The chemical problem at this site was how to cover a surface rich in long, positively charged side chains that also held an acid, several neutral polar groups and a tryptophan. The surface belonged to an HTH domain-containing protein from Eubacteriales, of which the sequence shown may be a single domain, and the binder was a 93-residue helical minibinder. All structures and binding effects reported here were computed; none was measured.

Target sequence: MTICRWFWMWQTADELLAGVEHTETKAEQAEKLILDLLADGKQMLSADIDKAAAQRGISARTVRTAKQSLGNKLISERSGTQWLLSLKTE

Starting binder sequence: SKEEVVDELAKDTIDILGLDKGEAPEEKLGNGLKNFEMDVFDKLGGLSEEKLKKIAKAFDEAKDEFEKSGKTAEALKKIIEKVADKVKKIVNS

In the starting model, the binder's first helix lay against target R61, R64, T65 and Q68, with binder D12 forming salt bridges to both arginines. Its second helix ran from target Q68 and N72 across W83 to S46, and its third touched target T81. Each candidate was compared with the parent sequence, meaning the best design up to that point. All edits were in the binder.

The D42N variant's predicted affinity for the target decreased. Binder D42, in the second helix, had hydrogen-bonded to target S46 while sitting close to the like charge of target D50. Asparagine kept the hydrogen bond, removed the repulsion and packed against target A47 instead of S46. That looked like a reasonable exchange, so the contacts did not explain the loss. The edit was dropped.

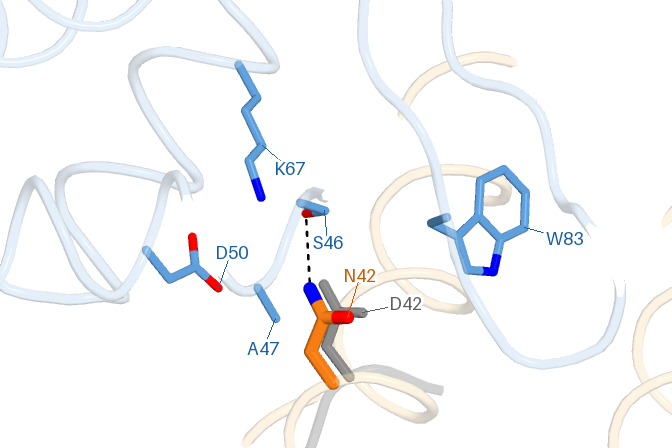
D42N near target S46, A47, D50, K67 and W83, with the old side chain in gray, the new one in orange and target residues in blue. These views use one predicted model apiece and draw its polar contacts as dashes; the discussion ignores those that don't recur across predictions.

Following K2P+L9I, the modelled complex was more stable, and this candidate became the parent sequence. Both edits lay in the first helix. Position 2 made no lasting target contact as lysine or proline, while I9 packed against target R64 as leucine had. Binder D15 also gained a salt bridge to target R61. Proline can suit the start of a helix, and branched isoleucine may have adjusted the fit against the arginine, but their contributions could not be separated.

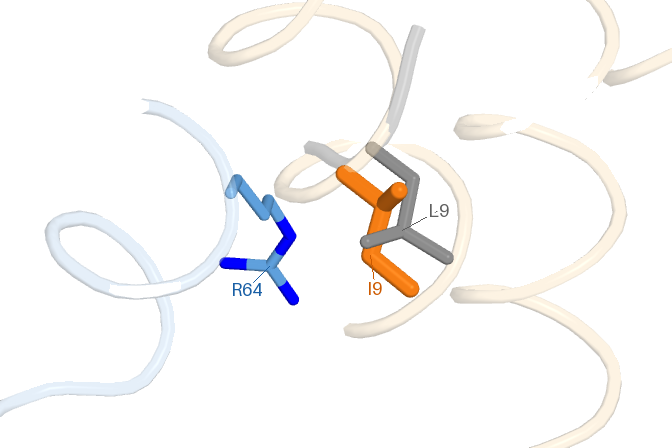
L9I beside target R64.

When it came to I9Y+K34I, predicted binding got much worse. Binder Y9 still lay against target R64, and I34, in the second helix, against target W83. However, the bridge from binder D15 to target R61 disappeared, as did the packing of binder I16 on target T65. Both losses involved the first helix, suggesting that the bulky tyrosine had unseated it, although K34I could have contributed.

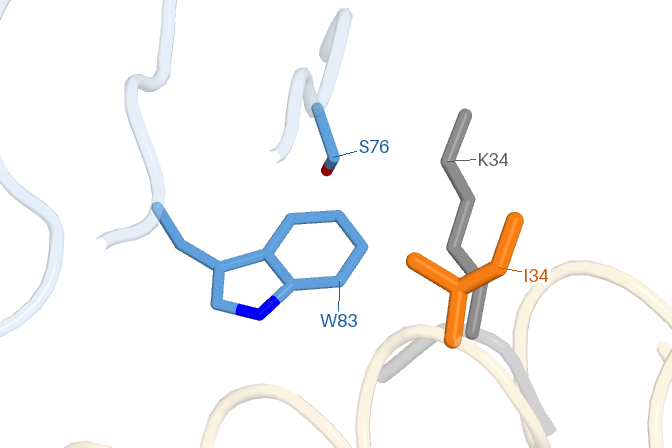
K34I near target S76 and W83.

D39E+F41L weakened binding in the prediction. Like the aspartate before it, binder E39 bridged to target R64 and K67 and sat near target D50. Binder L41 packed on target T81 and W83, as phenylalanine had. With the same partners throughout this part of the second helix, the cause was unclear; a longer acid or a smaller hydrophobic group may simply have fitted less well.

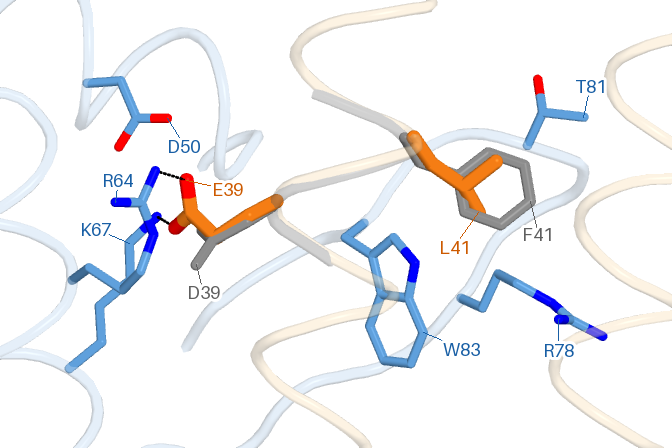
D39E+F41L among target D50, R64, K67, R78, T81 and W83.

With D42N made on the current parent sequence, the variant's predicted affinity was maintained. Here binder D42 had a salt bridge to target K67 as well as the unfavorable approach to target D50. Asparagine gave up that bridge but hydrogen-bonded to D50, keeping its contacts with target S46 and A47. An amide can donate a hydrogen bond to an acid, so gain and loss plausibly cancelled. The parent sequence stayed as it was.

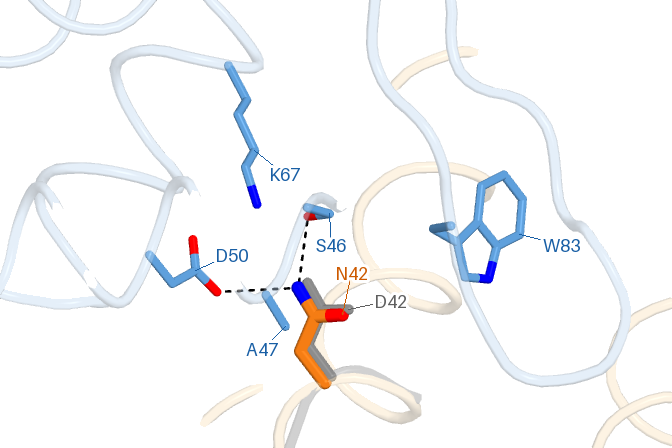
D42N with target S46, A47, D50, K67 and W83.

Following K34T, the computed complex was about equally stable, and the edit was not kept. The short threonine packed on target W83 just as lysine had, so neither length nor positive charge seemed necessary at binder position 34. This tolerance of a branched residue also cast more suspicion on tyrosine in the earlier I9Y+K34I pair, without settling the matter.

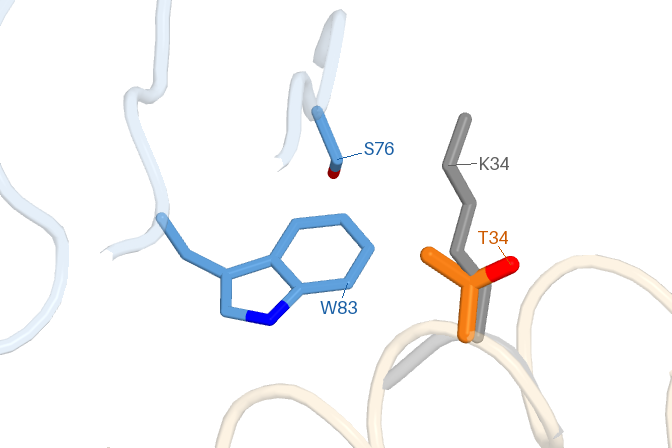
K34T beside target S76 and W83.

As for K63V, modelled binding got worse. Neither residue made steady contact with the target from this position in the binder's third helix, so the interface offered no explanation. Valine is less comfortable in a helix than lysine, and the cost may have arisen within the binder itself.

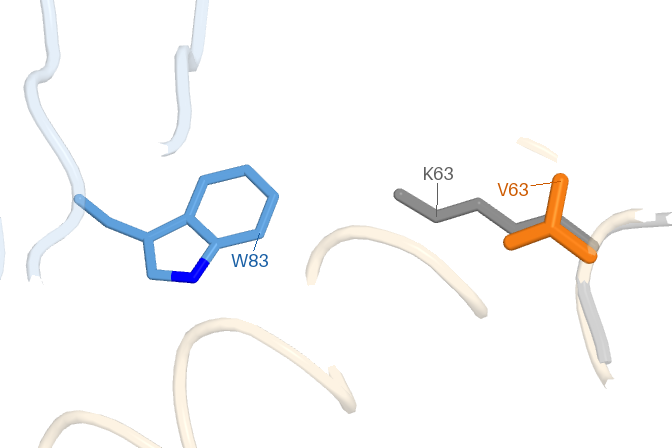
K63V, with target W83 also drawn.

E37R+D39S greatly weakened predicted binding, to the point that the binder could not be placed reliably on the target. In the parent sequence, E37 had bridged to target R78 and packed on W83, while D39 had bridged to target R64 and K67. The edits removed both acids from the second helix and put a positive charge where R78 had found a negative one. Lost charge complementarity was the likely cause, though neither edit was tested alone.

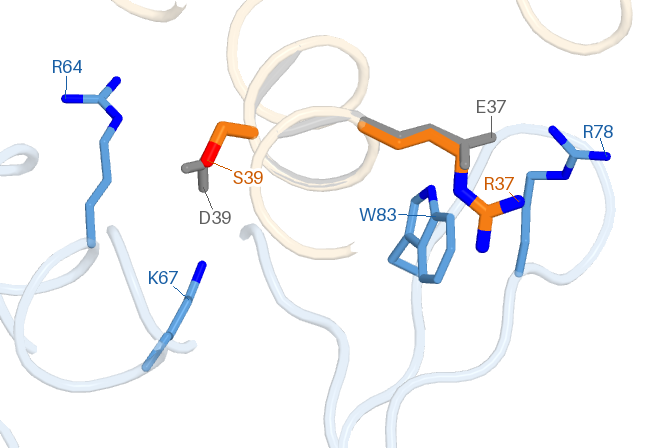
E37R+D39S laid onto the parent sequence's pose, with target R64, K67, R78 and W83.

The F41M+D42N+A56I variant's predicted affinity increased, and all three edits were carried forward. Binder M41 took over phenylalanine's packing on target T81 and W83, where its flexible chain may have settled more easily. Binder N42 again traded the bridge to target K67 for a hydrogen bond to target D50. In the third helix, A56 had only grazed target R78, whereas I56 packed against both R78 and T81. Since D42N alone had changed little, the gain probably required at least one of the hydrophobic edits.

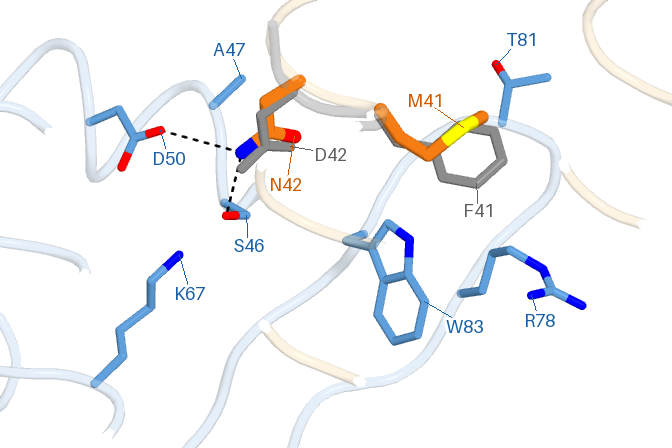
F41M and D42N among target S46, A47, D50, K67, R78, T81 and W83.

Following I9L+K28Q, the modelled complex was less stable. Binder L9 still packed on target R64, and Q28, in the second helix, made a backbone hydrogen bond to target Q68, which K28 had scarcely reached in the parent model. Elsewhere, binder D39 lost its bridge to R64 and binder N42 its packing on target S46. The result was consistent with a preference for isoleucine at position 9, but the second edit left that uncertain.

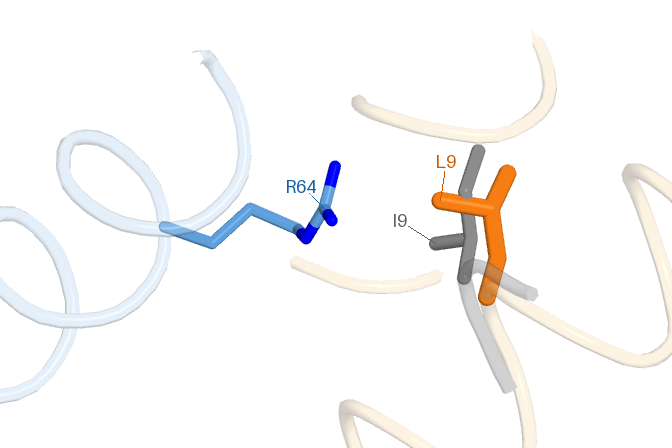
I9L beside target R64.

With G46E, predicted binding stayed about where it was. This binder loop position had no stable contact with the target before or after, and the only addition was packing between binder I16 and target R61. An extra acid apparently offered little when it had no partner to reach, and it was not retained.

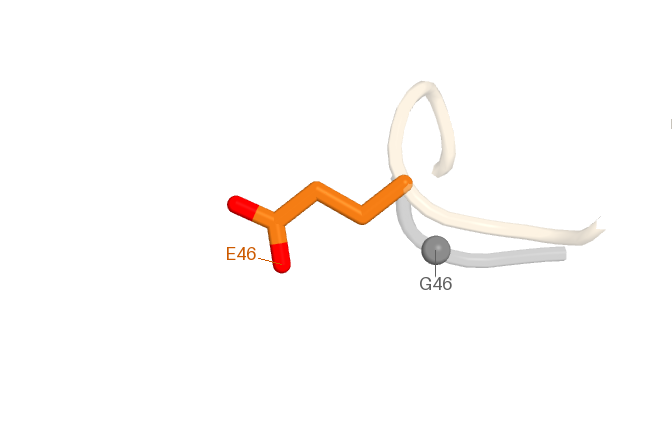
G46E, with no target residue close enough to be drawn.

G32R sharply weakened binding in the model. Binder G32, in the second helix, had only brushed target Q68, and arginine hydrogen-bonded to that residue's backbone. Binder E8 gained a bridge to target R64, and binder K34 a hydrogen bond to the backbone of target S76. However, binder D39 lost its bridge to R64 and moved away from target D50, while binder E27 stopped packing on target N72. I read this as a large side chain shifting the helix where glycine had allowed a close approach.

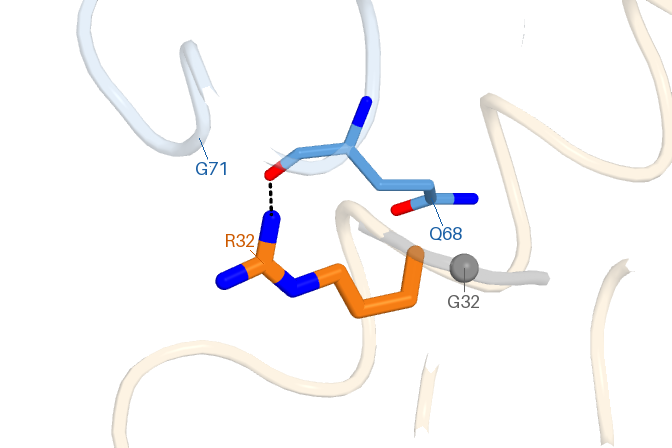
G32R near target Q68 and G71.

The I56A variant's computed affinity was essentially maintained. Alanine still touched target R78 but no longer reached T81, and binder M41 gained packing on R78, perhaps compensating. Isoleucine therefore seemed dispensable, which pointed to M41, possibly together with N42, as the source of the earlier gain. The parent sequence kept I56.

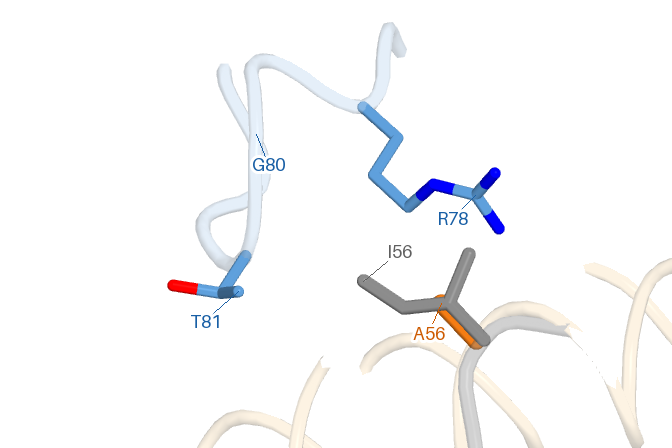
I56A near target R78, G80 and T81.

Following G30E, the complex was predicted to be more stable, and this candidate became the parent sequence. Neither residue made a persistent target contact, so no direct interaction accounted for the gain. Position 30 lay in the binder's second helix, however, and glutamate favors a helix much more than glycine does. It may have steadied the segment facing target Q68 and N72.

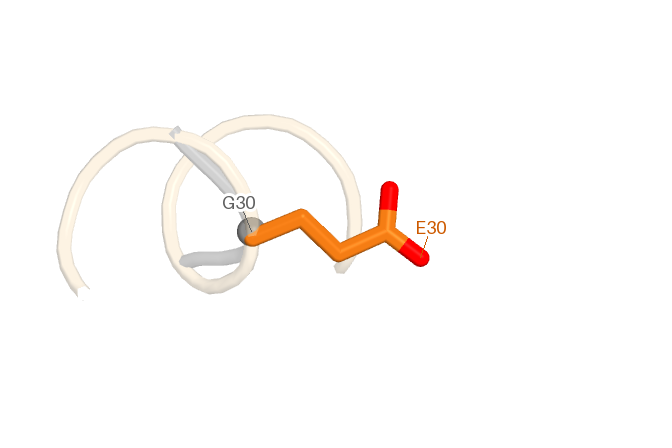
G30E, with no target residue near enough to appear.

When it came to L17F+K34Y, modelled binding got far worse. Binder F17, in the first helix, still packed on target Q68, and Y34 on target W83. Yet Q68 lost its hydrogen bonds to the binder's K28 backbone and N35, and binder M41 came off W83, while binder I16 gained packing on target R61. Each new ring sat beside a target residue that lost other partners, suggesting crowding by either or both.

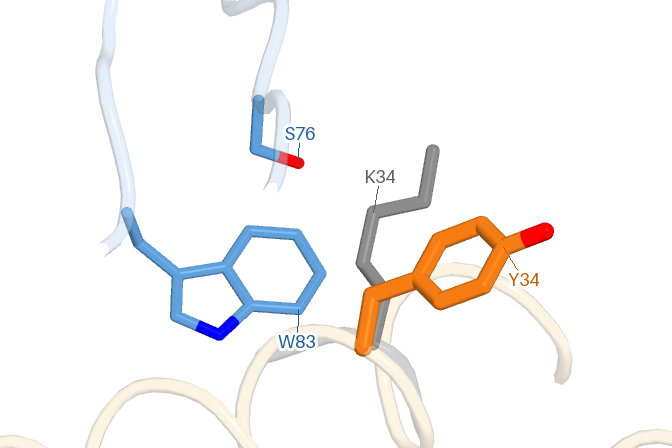
K34Y beside target S76 and W83.

K28S left predicted binding about unchanged and was not adopted. In this parent sequence, binder K28 hydrogen-bonded to target Q68 through its backbone, and serine did the same. A main-chain contact can survive a change of side chain, which probably explained the tolerance. It also made I9L the likelier, though unproven, source of the loss with I9L+K28Q.

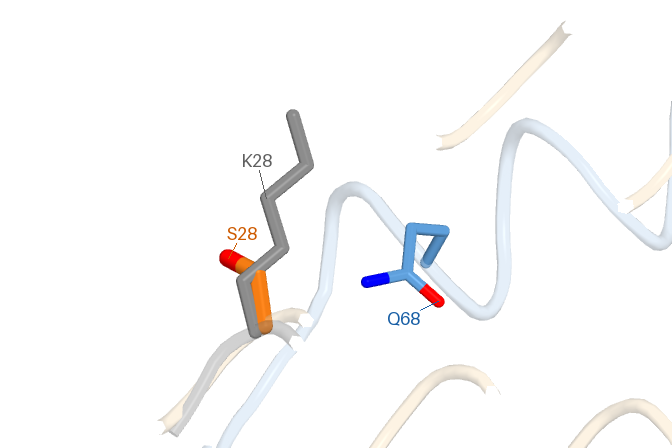
K28S beside target Q68.

The K34P+K43E+I56R variant's predicted affinity decreased steeply. Binder P34 hardly reached target W83, and proline within a helix tends to distort it. Binder K43 had only skimmed target A60, whereas E43 sat near the like charge of target D50. Binder R56 still packed on target R78, but now set one positive charge against another. Binder N35 and M38 gained packing on target Q68 and K67, respectively, while binder K28 lost its bond to Q68 and binder M41 left target T81. Any of the three edits could have been costly.

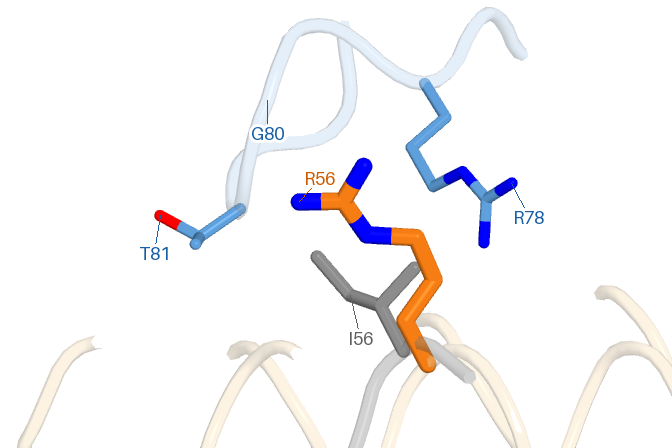
I56R near target R78, G80 and T81.

The best design overall was thus the G30E candidate, carrying K2P+L9I+G30E+F41M+D42N+A56I. It was predicted to bind far better than the starting design, and its interface was modelled with confidence.

Final binder sequence: SPEEVVDEIAKDTIDILGLDKGEAPEEKLENGLKNFEMDVMNKLGGLSEEKLKKIIKAFDEAKDEFEKSGKTAEALKKIIEKVADKVKKIVNS

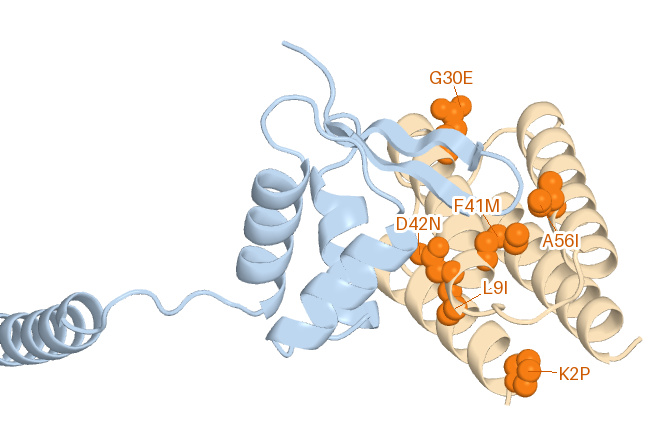
The whole final complex, with the target in pale blue, the binder in pale orange and the side chains that differ from the start as orange spheres.

Taken together, the predictions favored a binder whose acids met the target's basic residues directly: D12 and D15 at target R61, D12 and D39 at R64, D39 at K67, and E37 and D60 at R78. Between these sat moderately sized nonpolar side chains. Binder I9, I16 and L17 covered the target's R64, T65 and Q68, while binder M38 and M41 lay on target W83, with the preference for I9 and M41 inferred from combined edits. Neutral amides served the polar groups, with binder N31 at target N72, N35 at Q68, and N42 at S46 and D50, although N42 brought no gain alone. Binder positions 28, 34 and 56 tolerated smaller residues, and position 30 favored glutamate over glycine, probably for the helix's sake.

The models argued against arginine in place of binder G32 and valine in place of K63. Less certainly, because the edits came in groups, they disfavored aromatic rings at binder positions 9, 17 and 34, proline within the second helix, removal of the acids at 37 and 39, and new like charges beside target D50 or R78. Above all, they favored keeping the existing fit intact, since an added contact did not reliably improve predicted binding.